Fitting a nanobody to an ArsR family regulator

A surface that mixes hydrophobic and charged side chains poses a chemical problem: a binder gains by covering the oily parts, but pays for every polar group it strips of water and leaves without a partner. The target here, a bacterial ArsR family transcriptional regulator, presented such a surface, built mostly from helices.

Target sequence: MNTRNMILICKALSDTKRLEIVQILSDGEKCGCKILDKFNITQPTLSHHMKILVDCGLVNDRKEGKWHHYSLNKKVIREASSFIEALGK

Starting nanobody (VHH): EVQLLESGGGEVQPGGSLRLSCAASGSTSDYLAESWYRQAPGKQREWVSTINLVGRTKYAESVKGRFTISRDNAKNTLYLQMSSLRAEDTAVYYCARYAFSEYNPSYTYEYWGQGTLVTVKP

Computed backbone of the complex, before any changes:
Amino acid sequence: MNTRNMILICKALSDTKRLEIVQILSDGEKCGCKILDKFNITQPTLSHHMKILVDCGLVNDRKEGKWHHYSLNKKVIREASSFIEALGK
Amino acid sequence: EVQLLESGGGEVQPGGSLRLSCAASGSTSDYLAESWYRQAPGKQREWVSTINLVGRTKYAESVKGRFTISRDNAKNTLYLQMSSLRAEDTAVYYCARYAFSEYNPSYTYEYWGQGTLVTVKP
Repeated sequence: MNTRNMILICKALSDTKRLEIVQILSDGEKCGCKILDKFNITQPTLSHHMKILVDCGLVNDRKEGKWHHYSLNKKVIREASSFIEALGK
Repeated sequence: EVQLLESGGGEVQPGGSLRLSCAASGSTSDYLAESWYRQAPGKQREWVSTINLVGRTKYAESVKGRFTISRDNAKNTLYLQMSSLRAEDTAVYYCARYAFSEYNPSYTYEYWGQGTLVTVKP
């Protein structure tokens, strides 16, 4: 993982809602409807946050008809974790 | 300032091919995704294709199977390979970058190139 990608991931996580969304996804794939219900936010607000999380690589978006199912990209999560761990050594 | 400059437009016969390029110059900015848009005379600008930070691509239904977006990171250049061109593909094509706001990552914006004209003859 390069420094630029790490900076973008950090910016994506520097928002309260986006961090909370990533935490909800930590235990498995969720539909967008479940995320909306959890946070009591509008669909445009959710779409904004998910676009950022998907575009930086933290979240995968699986379309099933009209439904969006979101999950964490575990490869990207592990790479970011390794980057931070290396800074501590 | 980052500047985006499109090139590779021109006239082509129906069924033909073109490759558009978008070169970025100036200071590197923190962008999440790059896109192609197009605007035909008298119409609103429409989205064509996007490639994000991890290399995932998306296409408008009207161009799927005919257009391919790609990026050469070494040259800092975005491409759009267009094939099986049709009259309705005639438009000015713009590249754009989707980026975090300089001061607050709660906000994002897009910035645009100048455009390159593609004309598919009838």

All structures and binding effects described here were computed, and none was measured. Residues are numbered sequentially along each chain, without an antibody numbering scheme. A script chose the swaps, and each variant was compared with its parent, the best design up to that point. In the starting model, all three binding loops (CDR1, CDR2 and CDR3) reached the target.

1. The predicted call on N52V was weaker binding. In the binder's CDR2, N52 had hydrogen-bonded to the backbone of target V54 and rested against target D55. Valine kept the D55 contact, but its side chain cannot form hydrogen bonds. Next door, binder L53 lost its backbone bond to target D55 and traded contact with target N5 for R4, suggesting that the asparagine helped position the loop. The parent was kept.

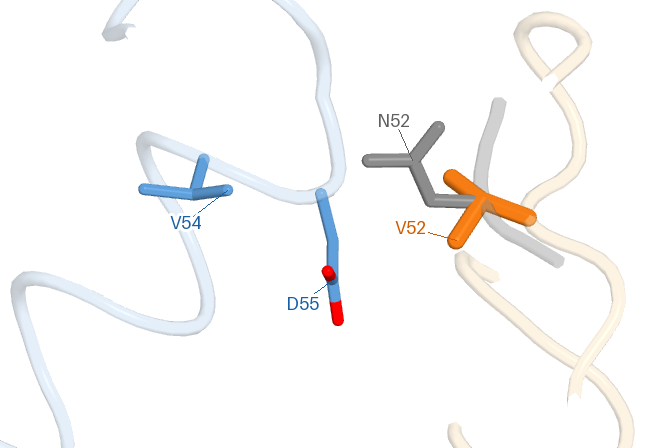
N52V beside target V54 and D55, with the old side chain in gray, the new one in orange and target residues in blue. Only one of the repeated predictions is pictured each time, with dashes for its possible hydrogen bonds; a bond that most other predictions lack is treated as absent in the text.

2. If A33P/L53R/R56N went ahead, the prediction ran, the parent would be by far the better binder. Binder L53 had nestled against target N5, L8 and C56, binder R56 had hydrogen-bonded to target N60, and binder A33 had grazed target D55. The variant could not be placed reliably and was dropped. Putting a charge into leucine's largely nonpolar niche was a plausible cause, although the other swaps may have contributed.

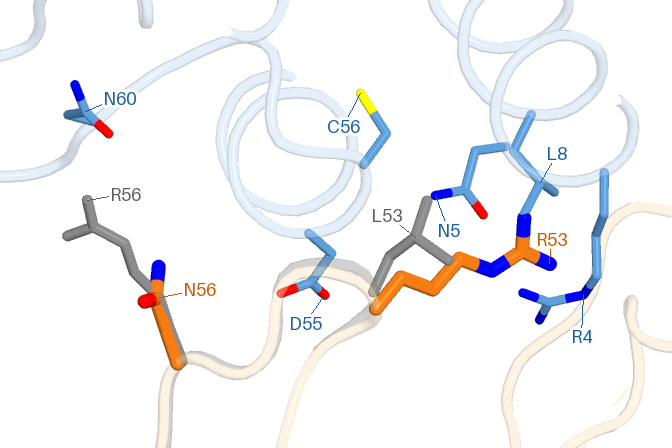
L53R and R56N laid onto the parent's pose, near target R4, N5, L8, D55, C56 and N60.

3. The predicted effect of L53D on target engagement was a large reduction. This time the CDR2 leucine was changed alone, and no dependable bound arrangement emerged. Aspartate is shorter than leucine and costly to remove from water, so it probably could not replace the packing against target L8 and C56. The leucine stayed.

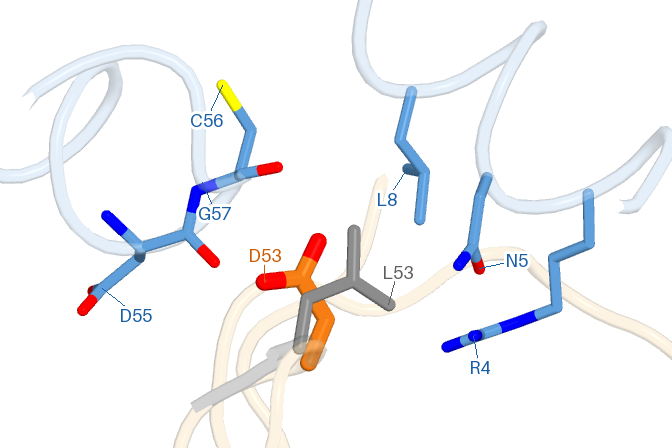
L53D superimposed on the parent's pose, among target R4, N5, L8, D55, C56 and G57.

4. With Y31F/L32Q/P105S, the binder was expected to bind far less avidly. Binder L32 had lain against target L8, I52, D55 and C56, while binder Y31 had met target R4, and binder P105 target K11 and R18. The variant's position on the target was uncertain, and it was discarded. A polar glutamine may have suited L32's mostly oily surroundings poorly, but the three effects could not be separated.

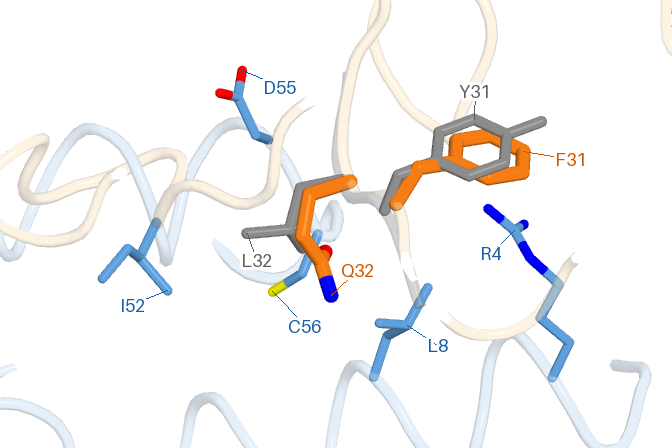
L32Q and Y31F laid onto the parent's pose, with target R4, L8, I52, D55 and C56.

5. The binder was next modified through D30N, and its predicted affinity rose. In CDR1, D30 had formed a salt bridge with target K11 and touched target L8; the neutral amide simply hydrogen-bonded to K11. Binder S29 gained a backbone hydrogen bond to target R4, and binder V54 reached target V76, while CDR3 lost hydrogen bonds to target D15, R18 and H48. This mixed exchange did not clearly explain the gain, though an amide is cheaper to shield from water than a carboxylate. The variant became the parent.

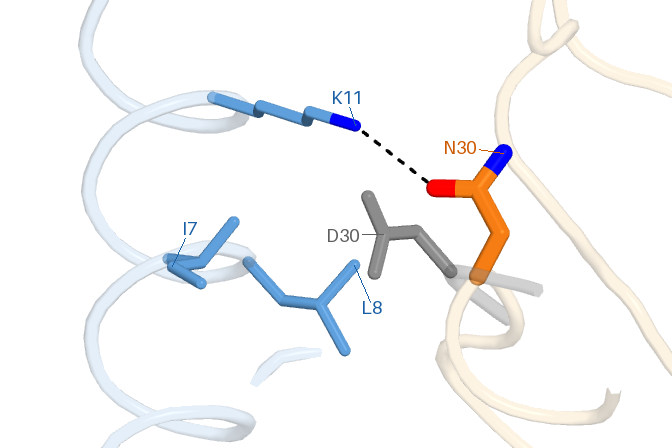
D30N beside target I7, L8 and K11.

6. Given Y31I, the model expected essentially unaltered binding. Isoleucine gave up the tyrosine's packing against target R4 but preserved the backbone hydrogen bond to it. Binder S29 lost its own bond to that arginine, and binder L32 lost contact with target L8 and I52. The aromatic ring thus appeared dispensable, but the parent was retained.

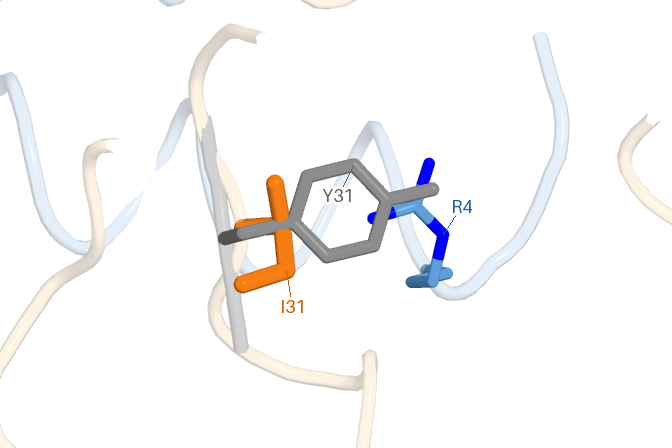
Y31I next to target R4.

7. For L53F/F100D/T108L, the computed call was far weaker binding. In CDR3, binder F100 had covered target L8, K11, A12 and I52, with binder T108 also leaning on that isoleucine. No trustworthy complex was obtained, and the parent stood. Replacing the ring with a carboxylate probably sacrificed hydrophobic packing, though the added bulk at binder positions 53 and 108 could also have mattered.

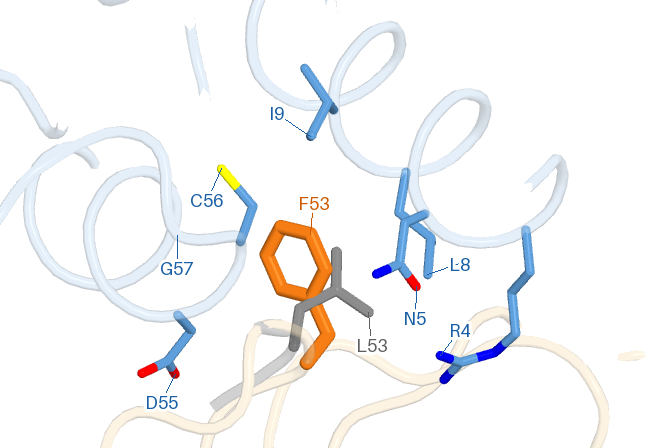
L53F superimposed on the parent's pose, with target R4, N5, L8, I9, D55, C56 and G57.

8. If N30W were adopted, the parent would remain much the stronger binder, according to the prediction. Tryptophan spread across target R4, I7, L8 and K11, but the hydrogen bond to K11 disappeared, as did the bond from binder S29 to target R4. The large ring may have disturbed CDR1 or covered charged groups without satisfying them. Broader contact did not compensate, and asparagine stayed.

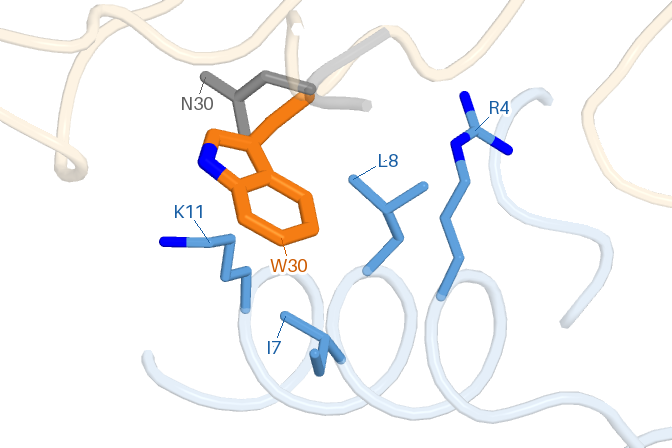
N30W with target R4, I7, L8 and K11.

9. The modelled effect of Y31I/S106A/Y107G was improved engagement of the target. Binder I31 kept the backbone bond to target R4. In CDR3, neither S106 nor Y107 had held a lasting contact; afterwards, A106 merely brushed target H48 and G107 still had none. New hydrogen bonds joined the backbone of binder T28 to target R4, and binder K58 to the backbone of target D61, while the S29 and L32 losses of variant 6 recurred. Since Y31I alone had been neutral, the gain probably involved the CDR3 swaps, perhaps through loop shape. All three were carried forward.

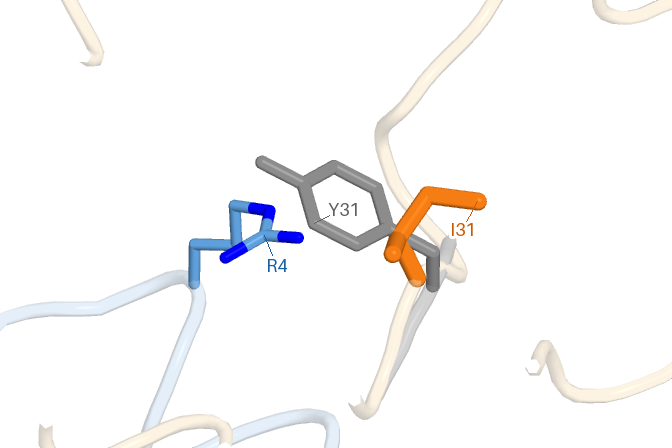
The Y31I swap of this variant, beside target R4.

10. With Y98R, the binder was predicted to hold the target less tightly. The CDR3 tyrosine had rested against target K51. Arginine kept that contact and added a salt bridge to target D55, but brought its positive charge close to the lysine's, and binder L32 lost touch with D55. Repulsion plausibly outweighed the new attraction, and the swap was dropped.

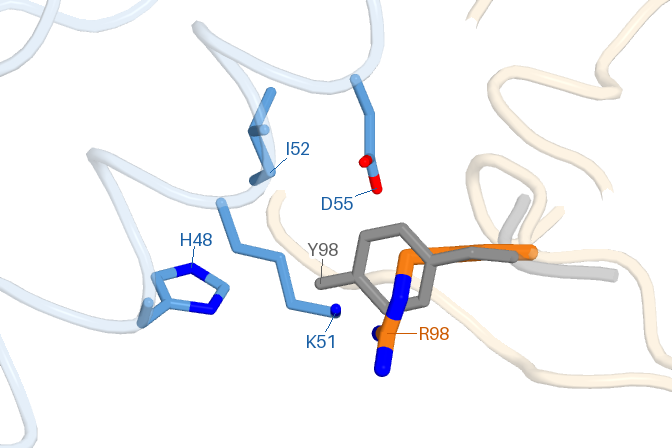
Y98R among target H48, K51, I52 and D55.

11. The next change came through N30Y/N52K/V54F, and computed affinity fell sharply. The binder's asparagines had hydrogen-bonded to target K11 and the backbone of target V54, while the binder's own V54 had fitted against target G57 and V76. The model found no convincing placement for the variant. Each new side chain was larger, so crowding and lost hydrogen bonds were both possible causes. The parent was kept.

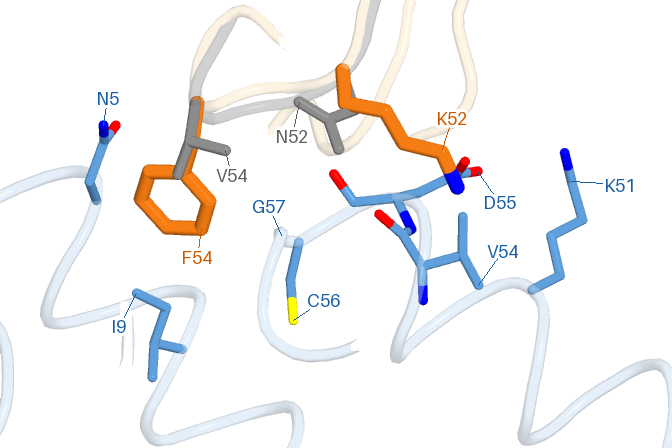
V54F and N52K laid onto the parent's pose, near target N5, I9, K51, V54, D55, C56 and G57.

12. Given R56Q, the model expected improved binding. In CDR2, arginine had both hydrogen-bonded to target N60 and pressed against it. Glutamine kept just the hydrogen bond, and binder K58 lost its bond to the backbone of target D61. The contacts alone did not account for the gain; perhaps a shorter, neutral side chain made the bond at a lower cost in flexibility and hydration. This variant became the parent.

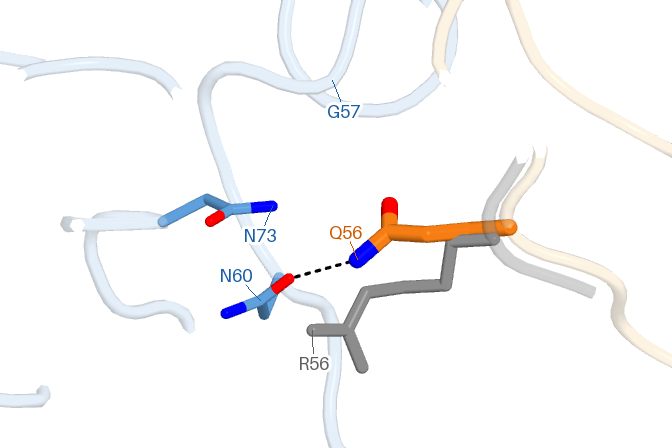
R56Q beside target G57, N60 and N73.

13. The predicted call on S29E/I31L/L53F was much weaker binding. Binder F53 touched target R4, N5 and L8, but lacked leucine's contact with target C56 and its backbone bond to target D55. Binder V54 and Q56 also let go of target V76 and N60, as though the ring had displaced CDR2. Binder position 29 remained marginal, but L31 lost the backbone bond to target R4, so the blame could not be assigned to one swap. None was kept.

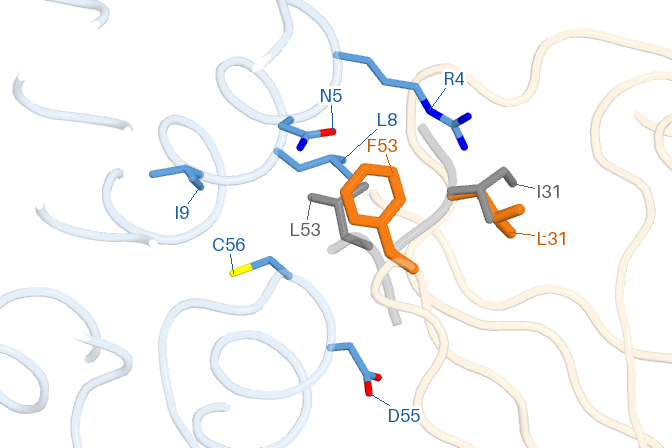
L53F and I31L with target R4, N5, L8, I9, D55 and C56.

14. Had S29N/L53V/A106T gone ahead, predicted binding would have fallen far below the parent's. Binder V53 preserved the contacts with target L8 and C56 and the backbone bond to target D55, but no longer reached target N5, and binder V54 lost target V76. Binder positions 29 and 106 made little or no contact before or after. Target R4 gained a hydrogen bond from binder T28, but also a like-charged neighbor in framework R71. Valine may have underfilled leucine's niche, although this was not tested alone. The parent stood.

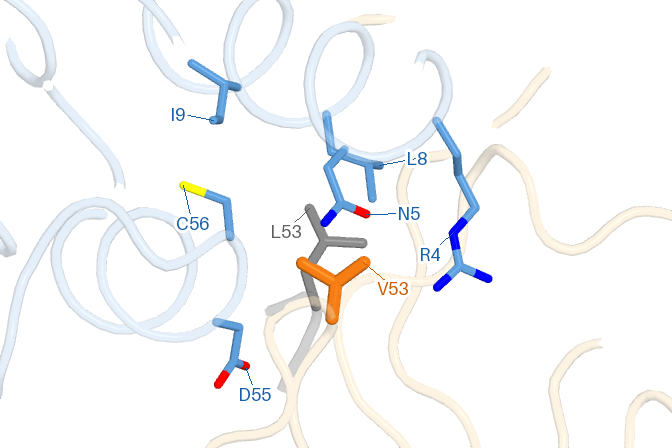
L53V among target R4, N5, L8, I9, D55 and C56.

15. A106S left predicted target engagement comparable to the parent's. Restoring the binder's original serine removed only a glancing contact with target H48. Alanine therefore seemed to contribute little here, which pointed toward Y107G, alone or in combination, as the source of the gain in variant 9. That swap had not been isolated, however. The parent kept A106.

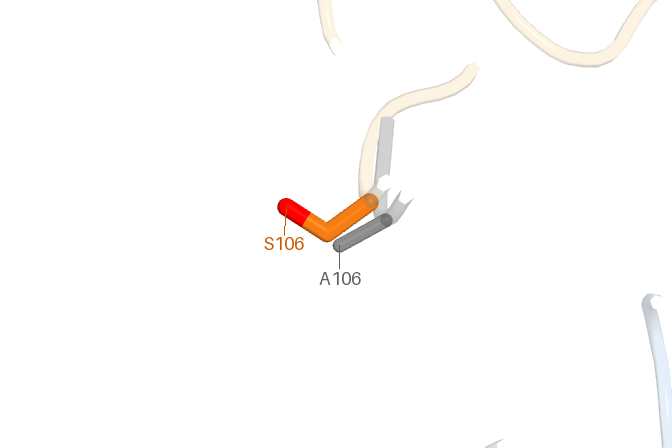
A106S, with no target residue close enough to be drawn.

16. With N52M, the binder was expected to bind much less avidly. Methionine is longer than asparagine and cannot donate its hydrogen bond to the backbone of target V54, and the variant had no reliable docked position. Together with N52V, this suggested that the site favored a compact hydrogen-bonding group over a hydrophobic one. The asparagine stayed.

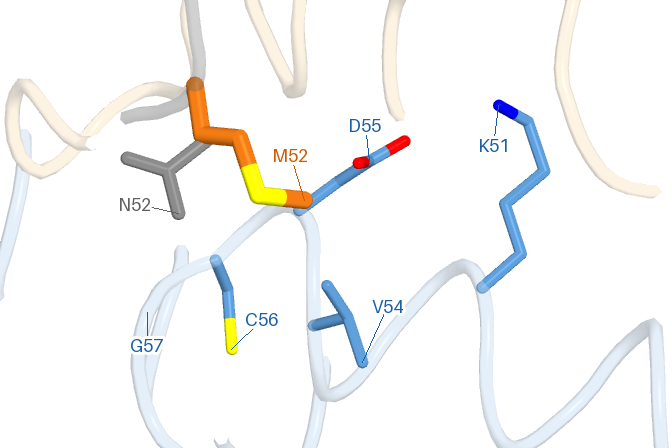
N52M superimposed on the parent's pose, near target K51, V54, D55, C56 and G57.

17. The binder was modified through E102P, and its predicted affinity held about steady. Neither glutamate nor proline made persistent contact with the target from this CDR3 position. The loop apparently tolerated both the lost charge and the stiffer backbone, and the parent was retained.

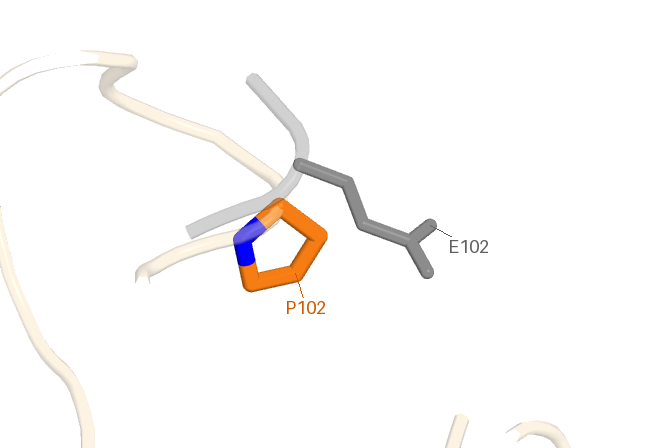
E102P, with no target residue near enough to appear.

The best design overall was variant 12, which carried D30N/Y31I/R56Q/S106A/Y107G. It was predicted to bind far better than the starting nanobody, and its interface was modelled with confidence.

Final sequence: EVQLLESGGGEVQPGGSLRLSCAASGSTSNILAESWYRQAPGKQREWVSTINLVGQTKYAESVKGRFTISRDNAKNTLYLQMSSLRAEDTAVYYCARYAFSEYNPAGTYEYWGQGTLVTVKP

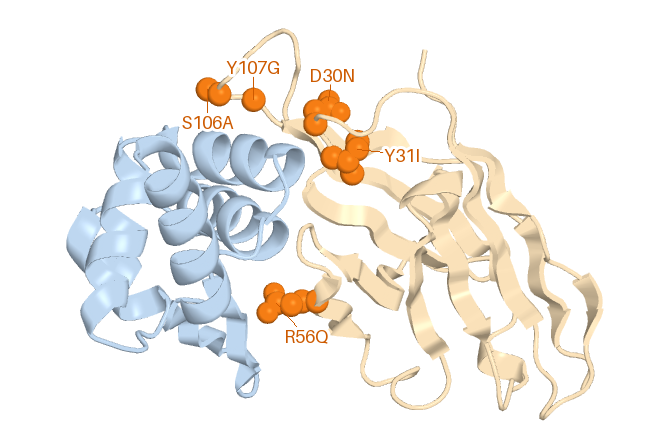
The whole final complex, with the target in pale blue, the binder in pale orange and the side chains that differ from the start as orange spheres.

The predictions favored a closely fitted CDR2. Binder position 53 was best served by leucine, lying against target N5, L8 and C56 with its backbone bonded to target D55. Every variant that replaced it fared far worse, though only aspartate was tried alone. Binder position 52 favored asparagine, bonded to the target backbone, and position 56 favored neutral glutamine over arginine opposite target N60. Between them, binder V54 covered target G57 and V76.

Elsewhere, the favored design kept hydrophobic packing from binder F100 across target L8, K11, A12 and I52, and from binder L32 against target C56, although both were changed only alongside other swaps. Binder A33 and T108 added contacts with target D55 and I52, respectively. Binder position 98 favored tyrosine over arginine beside target K51. CDR1 held target R4 through its backbone, with either tyrosine or isoleucine acceptable at position 31, and position 30 favored a small neutral amide, even though its bond to target K11 was not among the final contacts. The predictions argued against charge at the hydrophobic contacts, hydrophobic replacements for binder N52, a bulky ring at binder position 30, and a positive charge next to target K51.